# A nanobody against a Psychromonas outer membrane barrel

A leucine on a target loop sits cupped by side chains from all three CDRs of the starting nanobody (VHH). The target is an outer membrane beta-barrel protein from Psychromonas. All structures and changes in binding described here are computed, and none is confirmed by measurement.

Target sequence: MKLYTYPLSALLLASPSLFAKDFSGHRVGIGMVDSGYLPKNVVLVEYGYEFNRIIGVNISGSSYEEDYYQDWLKYDGTYARISSDIGYTFDFNGWDLKPYALIGMIHLSESNTLSNSSTTEMQYGGGIRATLDFGGYVDLAFKAMDLQDRDGNESSLTIGYKF

Starting nanobody, numbered sequentially along the chain: EVQLVESGGGLVQPGGSLRLSCAASGVTFERYAMGWFRQAPGKGREFVATHANSGNNERTNYADSVKGRFTISRDNAGNSVYLQMNSLRAEDTAVYYCLFIKFNPNNARKLYFYWGQGTQVTVSS

That leucine, target Leu114, meets binder Ala33, Thr50, Ala52, Ile101 and Phe103. Nearby, target Trp72 lies against a patch that includes binder Phe37, Phe47 and Phe113. Each design is built on and compared with the reference, the best design so far, which is initially the starting nanobody.

## CDR3 and the pocket around target Leu114

With p.Ile101Val/p.Asn106Leu/p.Ala108Arg/p.Phe113Tyr, all in CDR3, this binder is predicted to grip the target worse. In the reference, binder Ile101 touches target Trp72 and Leu114, Phe113 meets target Tyr69 and Trp72, and the Asn106 backbone hydrogen-bonds to target Arg150. Binder Ala108 only grazes target Tyr75 and Glu110. Valine may underfill the pocket, or arginine may crowd its neighbours, but the design has no reliable pose to show this.

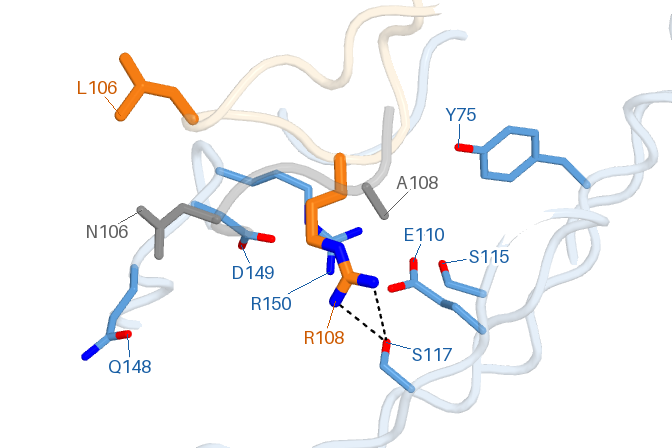
Binder p.Ala108Arg/p.Asn106Leu near target Tyr75, Glu110 and Arg150, with old side chains gray, new ones orange and target residues blue. Here and below, any dashes link polar atoms that lie close in one sampled model; the text follows the consensus of the predictions, so the two can differ.

The p.Phe103His/p.Phe113Tyr variant is expected to show weaker binding than the reference. Both swaps make CDR3 rings more polar, one against target Leu114 and the other against target Tyr69 and Trp72. The new contacts are uncertain, but burying polar atoms without partners is a plausible cost.

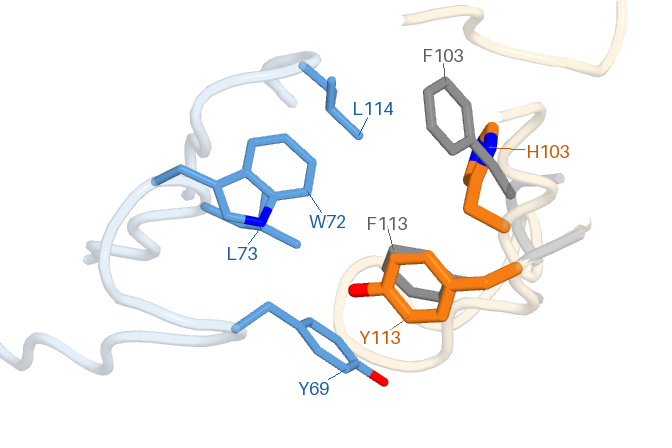
Binder p.Phe103His/p.Phe113Tyr, overlaid on the reference pose, with target Tyr69, Trp72 and Leu114.

Following p.Ala52Ser/p.Asn106Tyr, the target is expected to be bound about as well as by the reference. In CDR2, Ser52 keeps alanine's contact with target Leu114 and adds a hydrogen bond to its backbone. In CDR3, Tyr106 rests on target Thr119, and the backbone bond to target Arg150 is lost. Gain and loss may cancel, and the reference stands.

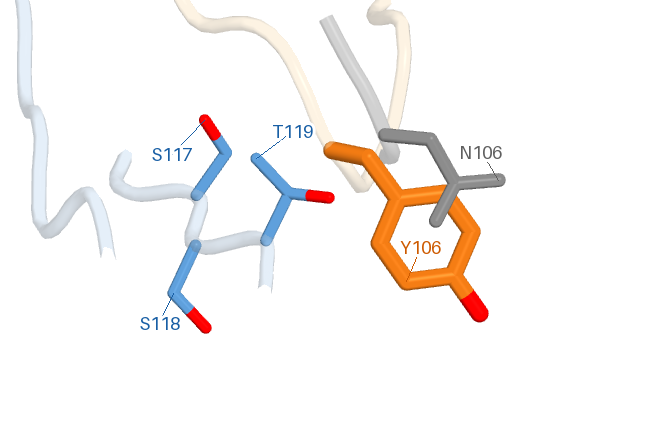
Binder p.Asn106Tyr near target Ser117, Ser118 and Thr119, with the old binder overlaid on the new pose.

With p.Thr50Leu/p.Phe103Asp, the modelled grip on the target is worse. In the reference, Thr50 of CDR2 touches target Trp72 and Leu114, and binder Phe103 covers the same leucine. The design cannot be placed with confidence. A larger residue at 50 may not fit, and aspartate's charge probably suits this nonpolar surface poorly.

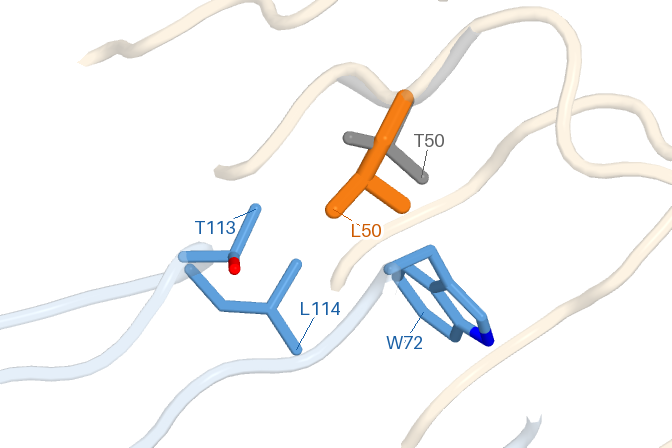
Binder p.Thr50Leu, overlaid on the reference pose, with target Trp72, Thr113 and Leu114.

## CDR2, CDR3 and the target's tyrosine patch

The p.Ala52Ser/p.Ser54Phe/p.Arg109Tyr variant is predicted to show stronger binding than the reference. Binder Ser52 again bonds to the target Leu114 backbone, and Phe54 reaches target Ser115, where serine has no lasting contact. Binder Arg59 also settles against target Leu114.

In CDR3, the old Arg109 forms a salt bridge with target Glu66, hydrogen-bonds to Tyr68 and touches Pro39 and Tyr75. Tyr109 instead lies against target Leu38, Tyr64, Tyr75 and Glu110, with hydrogen bonds to Tyr79 and Glu110. A ring may suit this aromatic patch better, though no swap is isolated. All three carry forward into the new reference.

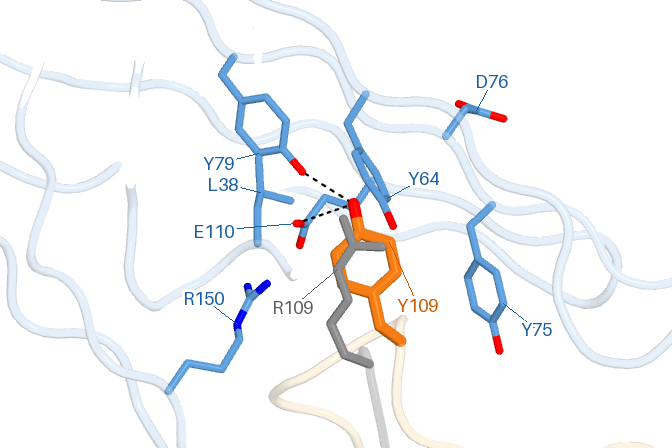
Binder p.Arg109Tyr among target Leu38, Tyr64, Tyr75, Tyr79 and Glu110.

Following p.Ala33Ile/p.Thr50Ser/p.Phe54Leu/p.Tyr109Lys, the target is expected to be bound far worse than by the reference. Binder positions 33 (CDR1) and 50 line the pocket for target Leu114, which these swaps probably reshape. The binder also loses the rings facing target Ser115 and the tyrosine patch. Without a dependable pose, the cause stays open.

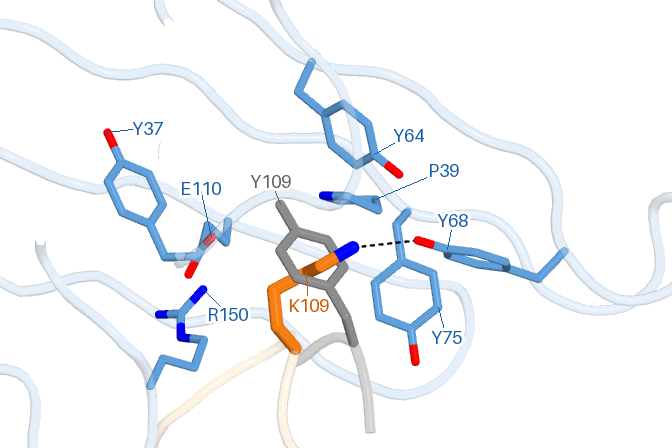
Binder p.Tyr109Lys near target Pro39, Tyr64, Tyr75 and Glu110.

With p.Pro105Lys/p.Lys110Asp, this binder is predicted to grip the target far worse. Neither original CDR3 residue touches the target steadily, and no credible pose emerges, so contacts do not explain the result. Proline restricts the backbone, and its removal might loosen the loop.

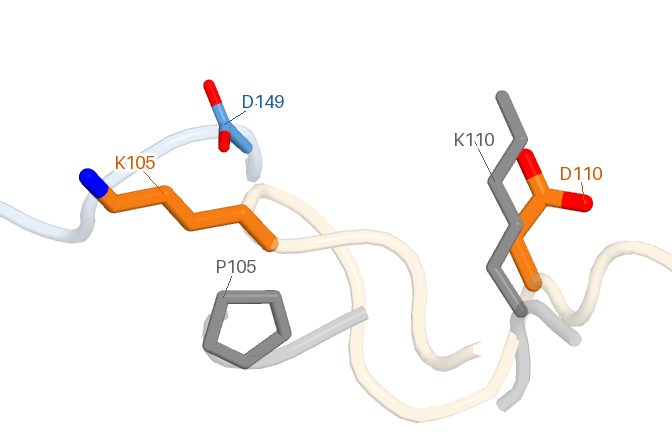
Binder p.Pro105Lys/p.Lys110Asp, overlaid on the reference pose, near target Asp149.

The p.Thr50Asn/p.Ser52Gly variant is expected to show much weaker binding than the reference. Glycine removes the hydroxyl that bonds to the target Leu114 backbone, while asparagine replaces threonine's branched side chain with a polar amide beside that leucine. The CDR2 wall of the pocket probably suffers, although the new arrangement is unresolved.

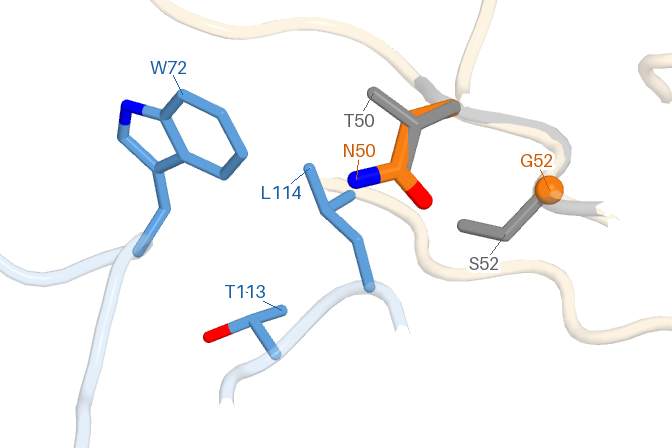
Binder p.Thr50Asn/p.Ser52Gly, overlaid on the reference pose, with target Trp72, Thr113 and Leu114.

Following p.Ala33Thr/p.Ser52Ala/p.Phe54Tyr/p.Phe113Tyr, the target is predicted to be bound far worse than by the reference. Binder Ala52 cannot make serine's hydrogen bond, and new hydroxyls appear at positions facing target Leu114, Ser115 and Tyr69. No trustworthy pose results. The starting nanobody accommodates Ala52, so the added bulk and polarity may share the blame.

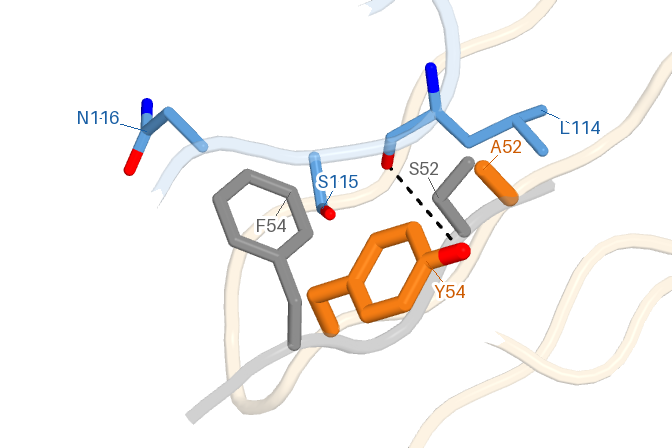
Binder p.Phe54Tyr/p.Ser52Ala beside target Leu114, Ser115 and Asn116.

## CDR3 between the barrel strands and the target's Arg150 loop

With p.Asn106Tyr/p.Ala108Val, this binder is modelled to grip the target better. Binder Tyr106 keeps asparagine's packing against target Gln148 and Asp149 and its backbone bond to Arg150, while the side-chain hydrogen bond moves from Asp149 to Gln148. Binder Val108 retains a backbone bond to target Asn112 and, being larger, reaches target Glu110.

Elsewhere, binder Tyr109 stops packing against target Glu110, and binder Phe113 shifts from target Tyr69 to Trp72. Tyr106 sits differently here than in the earlier design containing it, so its value may depend on its neighbours. Both swaps enter the reference.

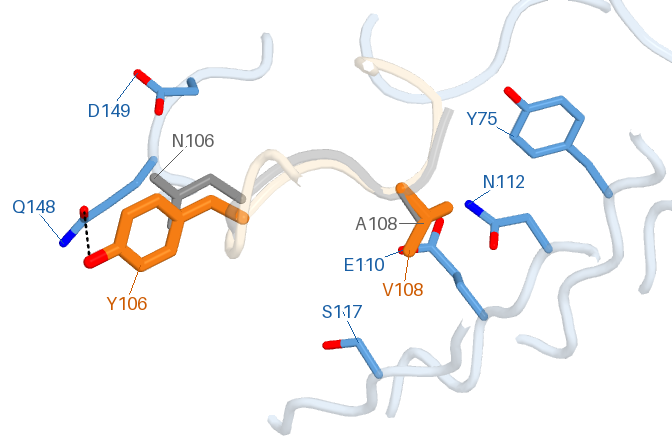
Binder p.Asn106Tyr/p.Ala108Val with target Glu110, Asn112, Gln148 and Asp149.

The p.Arg59Gly/p.Ile101Asn/p.Asn104Asp variant is predicted to show much weaker binding than the reference. Arg59 of CDR2 hydrogen-bonds to the backbone of target Asn112 and Thr113 and lies along Leu114 and Ser115, a reach that glycine lacks. Binder Asn101 puts an amide where isoleucine meets target Leu114, and Asp104 may repel target Asp149, which asparagine only brushes. These remain inferences because the pose is uncertain.

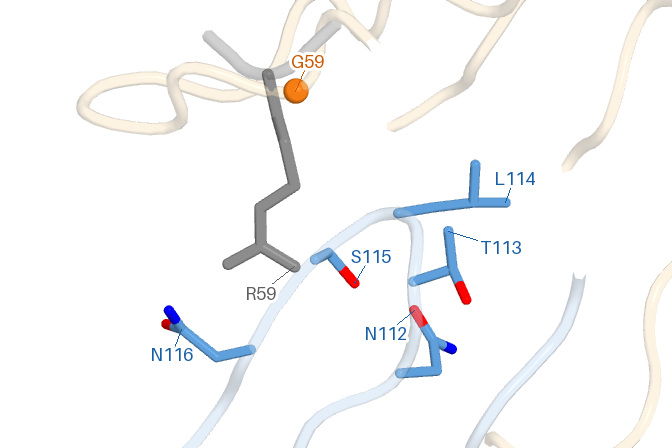
Binder p.Arg59Gly, overlaid on the reference pose, along target Asn112 to Asn116.

Following p.Ser52Arg/p.Asn104Tyr/p.Val108Ser, the target is expected to be bound far worse than by the reference. Arginine is probably too large for serine's place against target Leu114. Binder Ser108 gives up valine's nonpolar surface beside target Glu110, and Tyr104 adds bulk near target Asp149. No convincing placement is available to separate these effects.

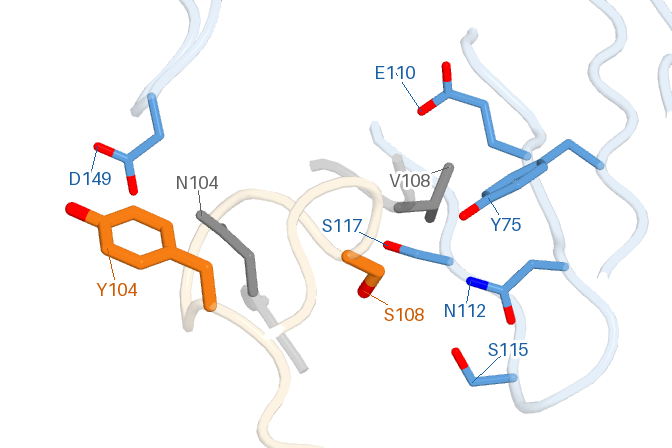
Binder p.Val108Ser/p.Asn104Tyr, overlaid on the reference pose, near target Glu110, Asn112 and Asp149.

With p.Phe103Leu/p.Asn107Asp/p.Tyr109Trp/p.Tyr112Glu, the predicted grip on the target is better. Binder Asp107 stays against target Arg150 and adds a salt bridge that neutral asparagine cannot form. Binder Trp109 covers target Leu38, Pro39, Tyr64 and Tyr75 as tyrosine does, but hydrogen-bonds to Tyr64 instead of Tyr79. Binder Leu103 keeps target Leu114 and lets go of Ser115, while binder position 112 has no stable contact before or after.

The binder's Pro105 gains a backbone bond to target Ser117, its Val108 reaches target Tyr75 and Ser111, and its Tyr106 leaves target Asp149. Charge pairing and the broader ring are plausible contributors, and all four swaps carry forward.

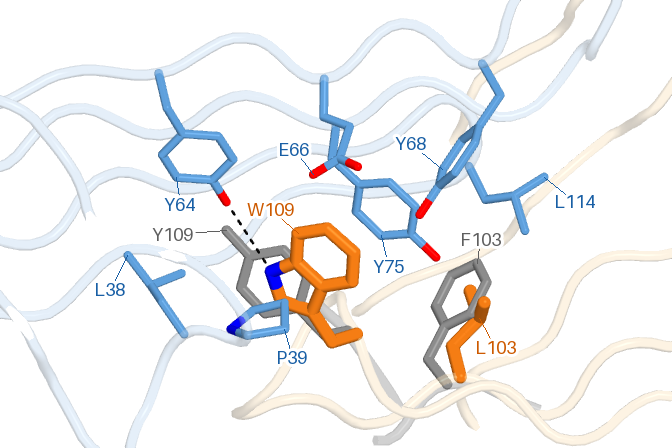
Binder p.Tyr109Trp/p.Phe103Leu with target Leu38, Pro39, Tyr64, Tyr75 and Leu114.

The p.Phe54Leu/p.Pro105Glu/p.Asp107Asn/p.Trp109Tyr variant is expected to show weaker binding than the reference. Binder Leu54 still touches target Ser115, but Glu105 loses the bond to target Ser117 and Asn107 loses the salt bridge. Binder Tyr109 meets target Tyr75 and Arg150, leaving Leu38, Pro39 and Tyr64.

Binder Arg31 gains a bond to the target Asn116 backbone. However, binder Ala33 parts from target Leu114, and binder Arg59 and Tyr106 lose hydrogen bonds to target Thr113 and Gln148, respectively. This suggests a wider loosening, and the swaps are dropped.

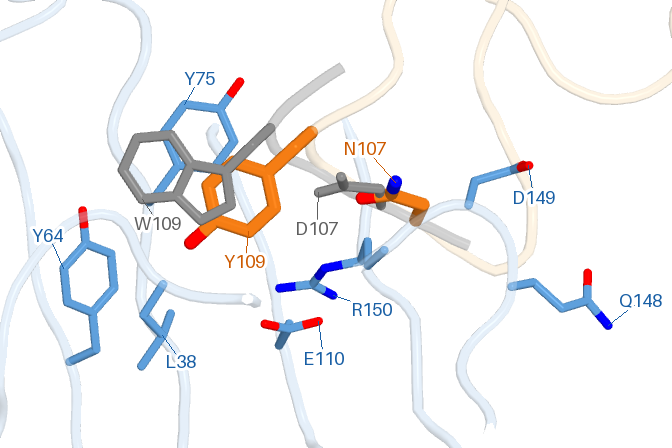
Binder p.Trp109Tyr/p.Asp107Asn with target Leu38, Tyr64, Tyr75 and Arg150.

Following p.Asn104Lys/p.Tyr106Glu, the target is predicted to be bound far worse than by the reference. Binder Lys104 loses asparagine's faint contact with target Asp149. Binder Glu106 merely skims target Ser117, Gln148 and Asp149, without the bonds to Gln148 and Arg150, perhaps because Asp149 repels it.

Binder Pro105 loses its bond to target Ser117, Val108 its packing against target Asn112, and Trp109 its bond to target Tyr64. New contacts from binder Trp109 to target Glu110 and Arg150, and from binder Thr50 to target Trp72, apparently do not compensate.

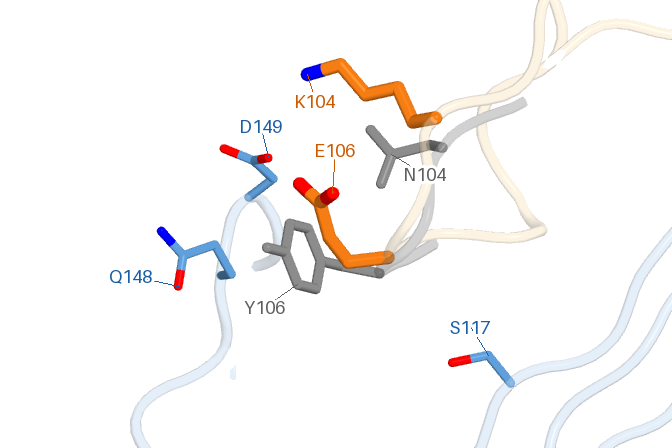
Binder p.Tyr106Glu/p.Asn104Lys near target Ser117, Gln148 and Asp149.

## The whole interface

The best design carries p.Ala52Ser/p.Ser54Phe/p.Phe103Leu/p.Asn106Tyr/p.Asn107Asp/p.Ala108Val/p.Arg109Trp/p.Tyr112Glu. It is predicted to bind far better than the starting nanobody, with moderate confidence in the modelled interface.

Final sequence: EVQLVESGGGLVQPGGSLRLSCAASGVTFERYAMGWFRQAPGKGREFVATHSNFGNNERTNYADSVKGRFTISRDNAGNSVYLQMNSLRAEDTAVYYCLFIKLNPYDVWKLEFYWGQGTQVTVSS

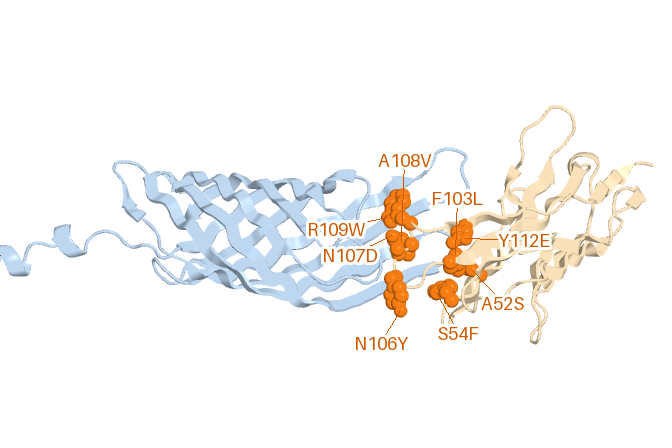
The final complex, with the target pale blue, the binder pale orange and side chains that differ from the start as orange spheres.

The predictions favor a snug, mostly nonpolar pocket for target Leu114, formed by binder Ala33, Thr50, Ile101 and Leu103. Binder Ser52 and Arg59 bond to the target backbone there, and Phe54 rests on target Ser115. Binder phenylalanines at 37, 47 and 113 hold target Trp72.

Along CDR3, they favor tyrosine at 106 facing target Gln148, an acid at 107 for target Arg150, a compact hydrophobic residue at 108, and a broad aromatic ring at 109 for the tyrosine patch.

They disfavor added bulk at binder 33, a large residue or glycine at 52, polar residues at 101 or 103, an acid at 106 and tyrosine at 113. Every design replacing binder Thr50, Arg59, Asn104 or Pro105 also fares worse. Because the swaps always come in groups, these preferences are better supported as combinations than position by position.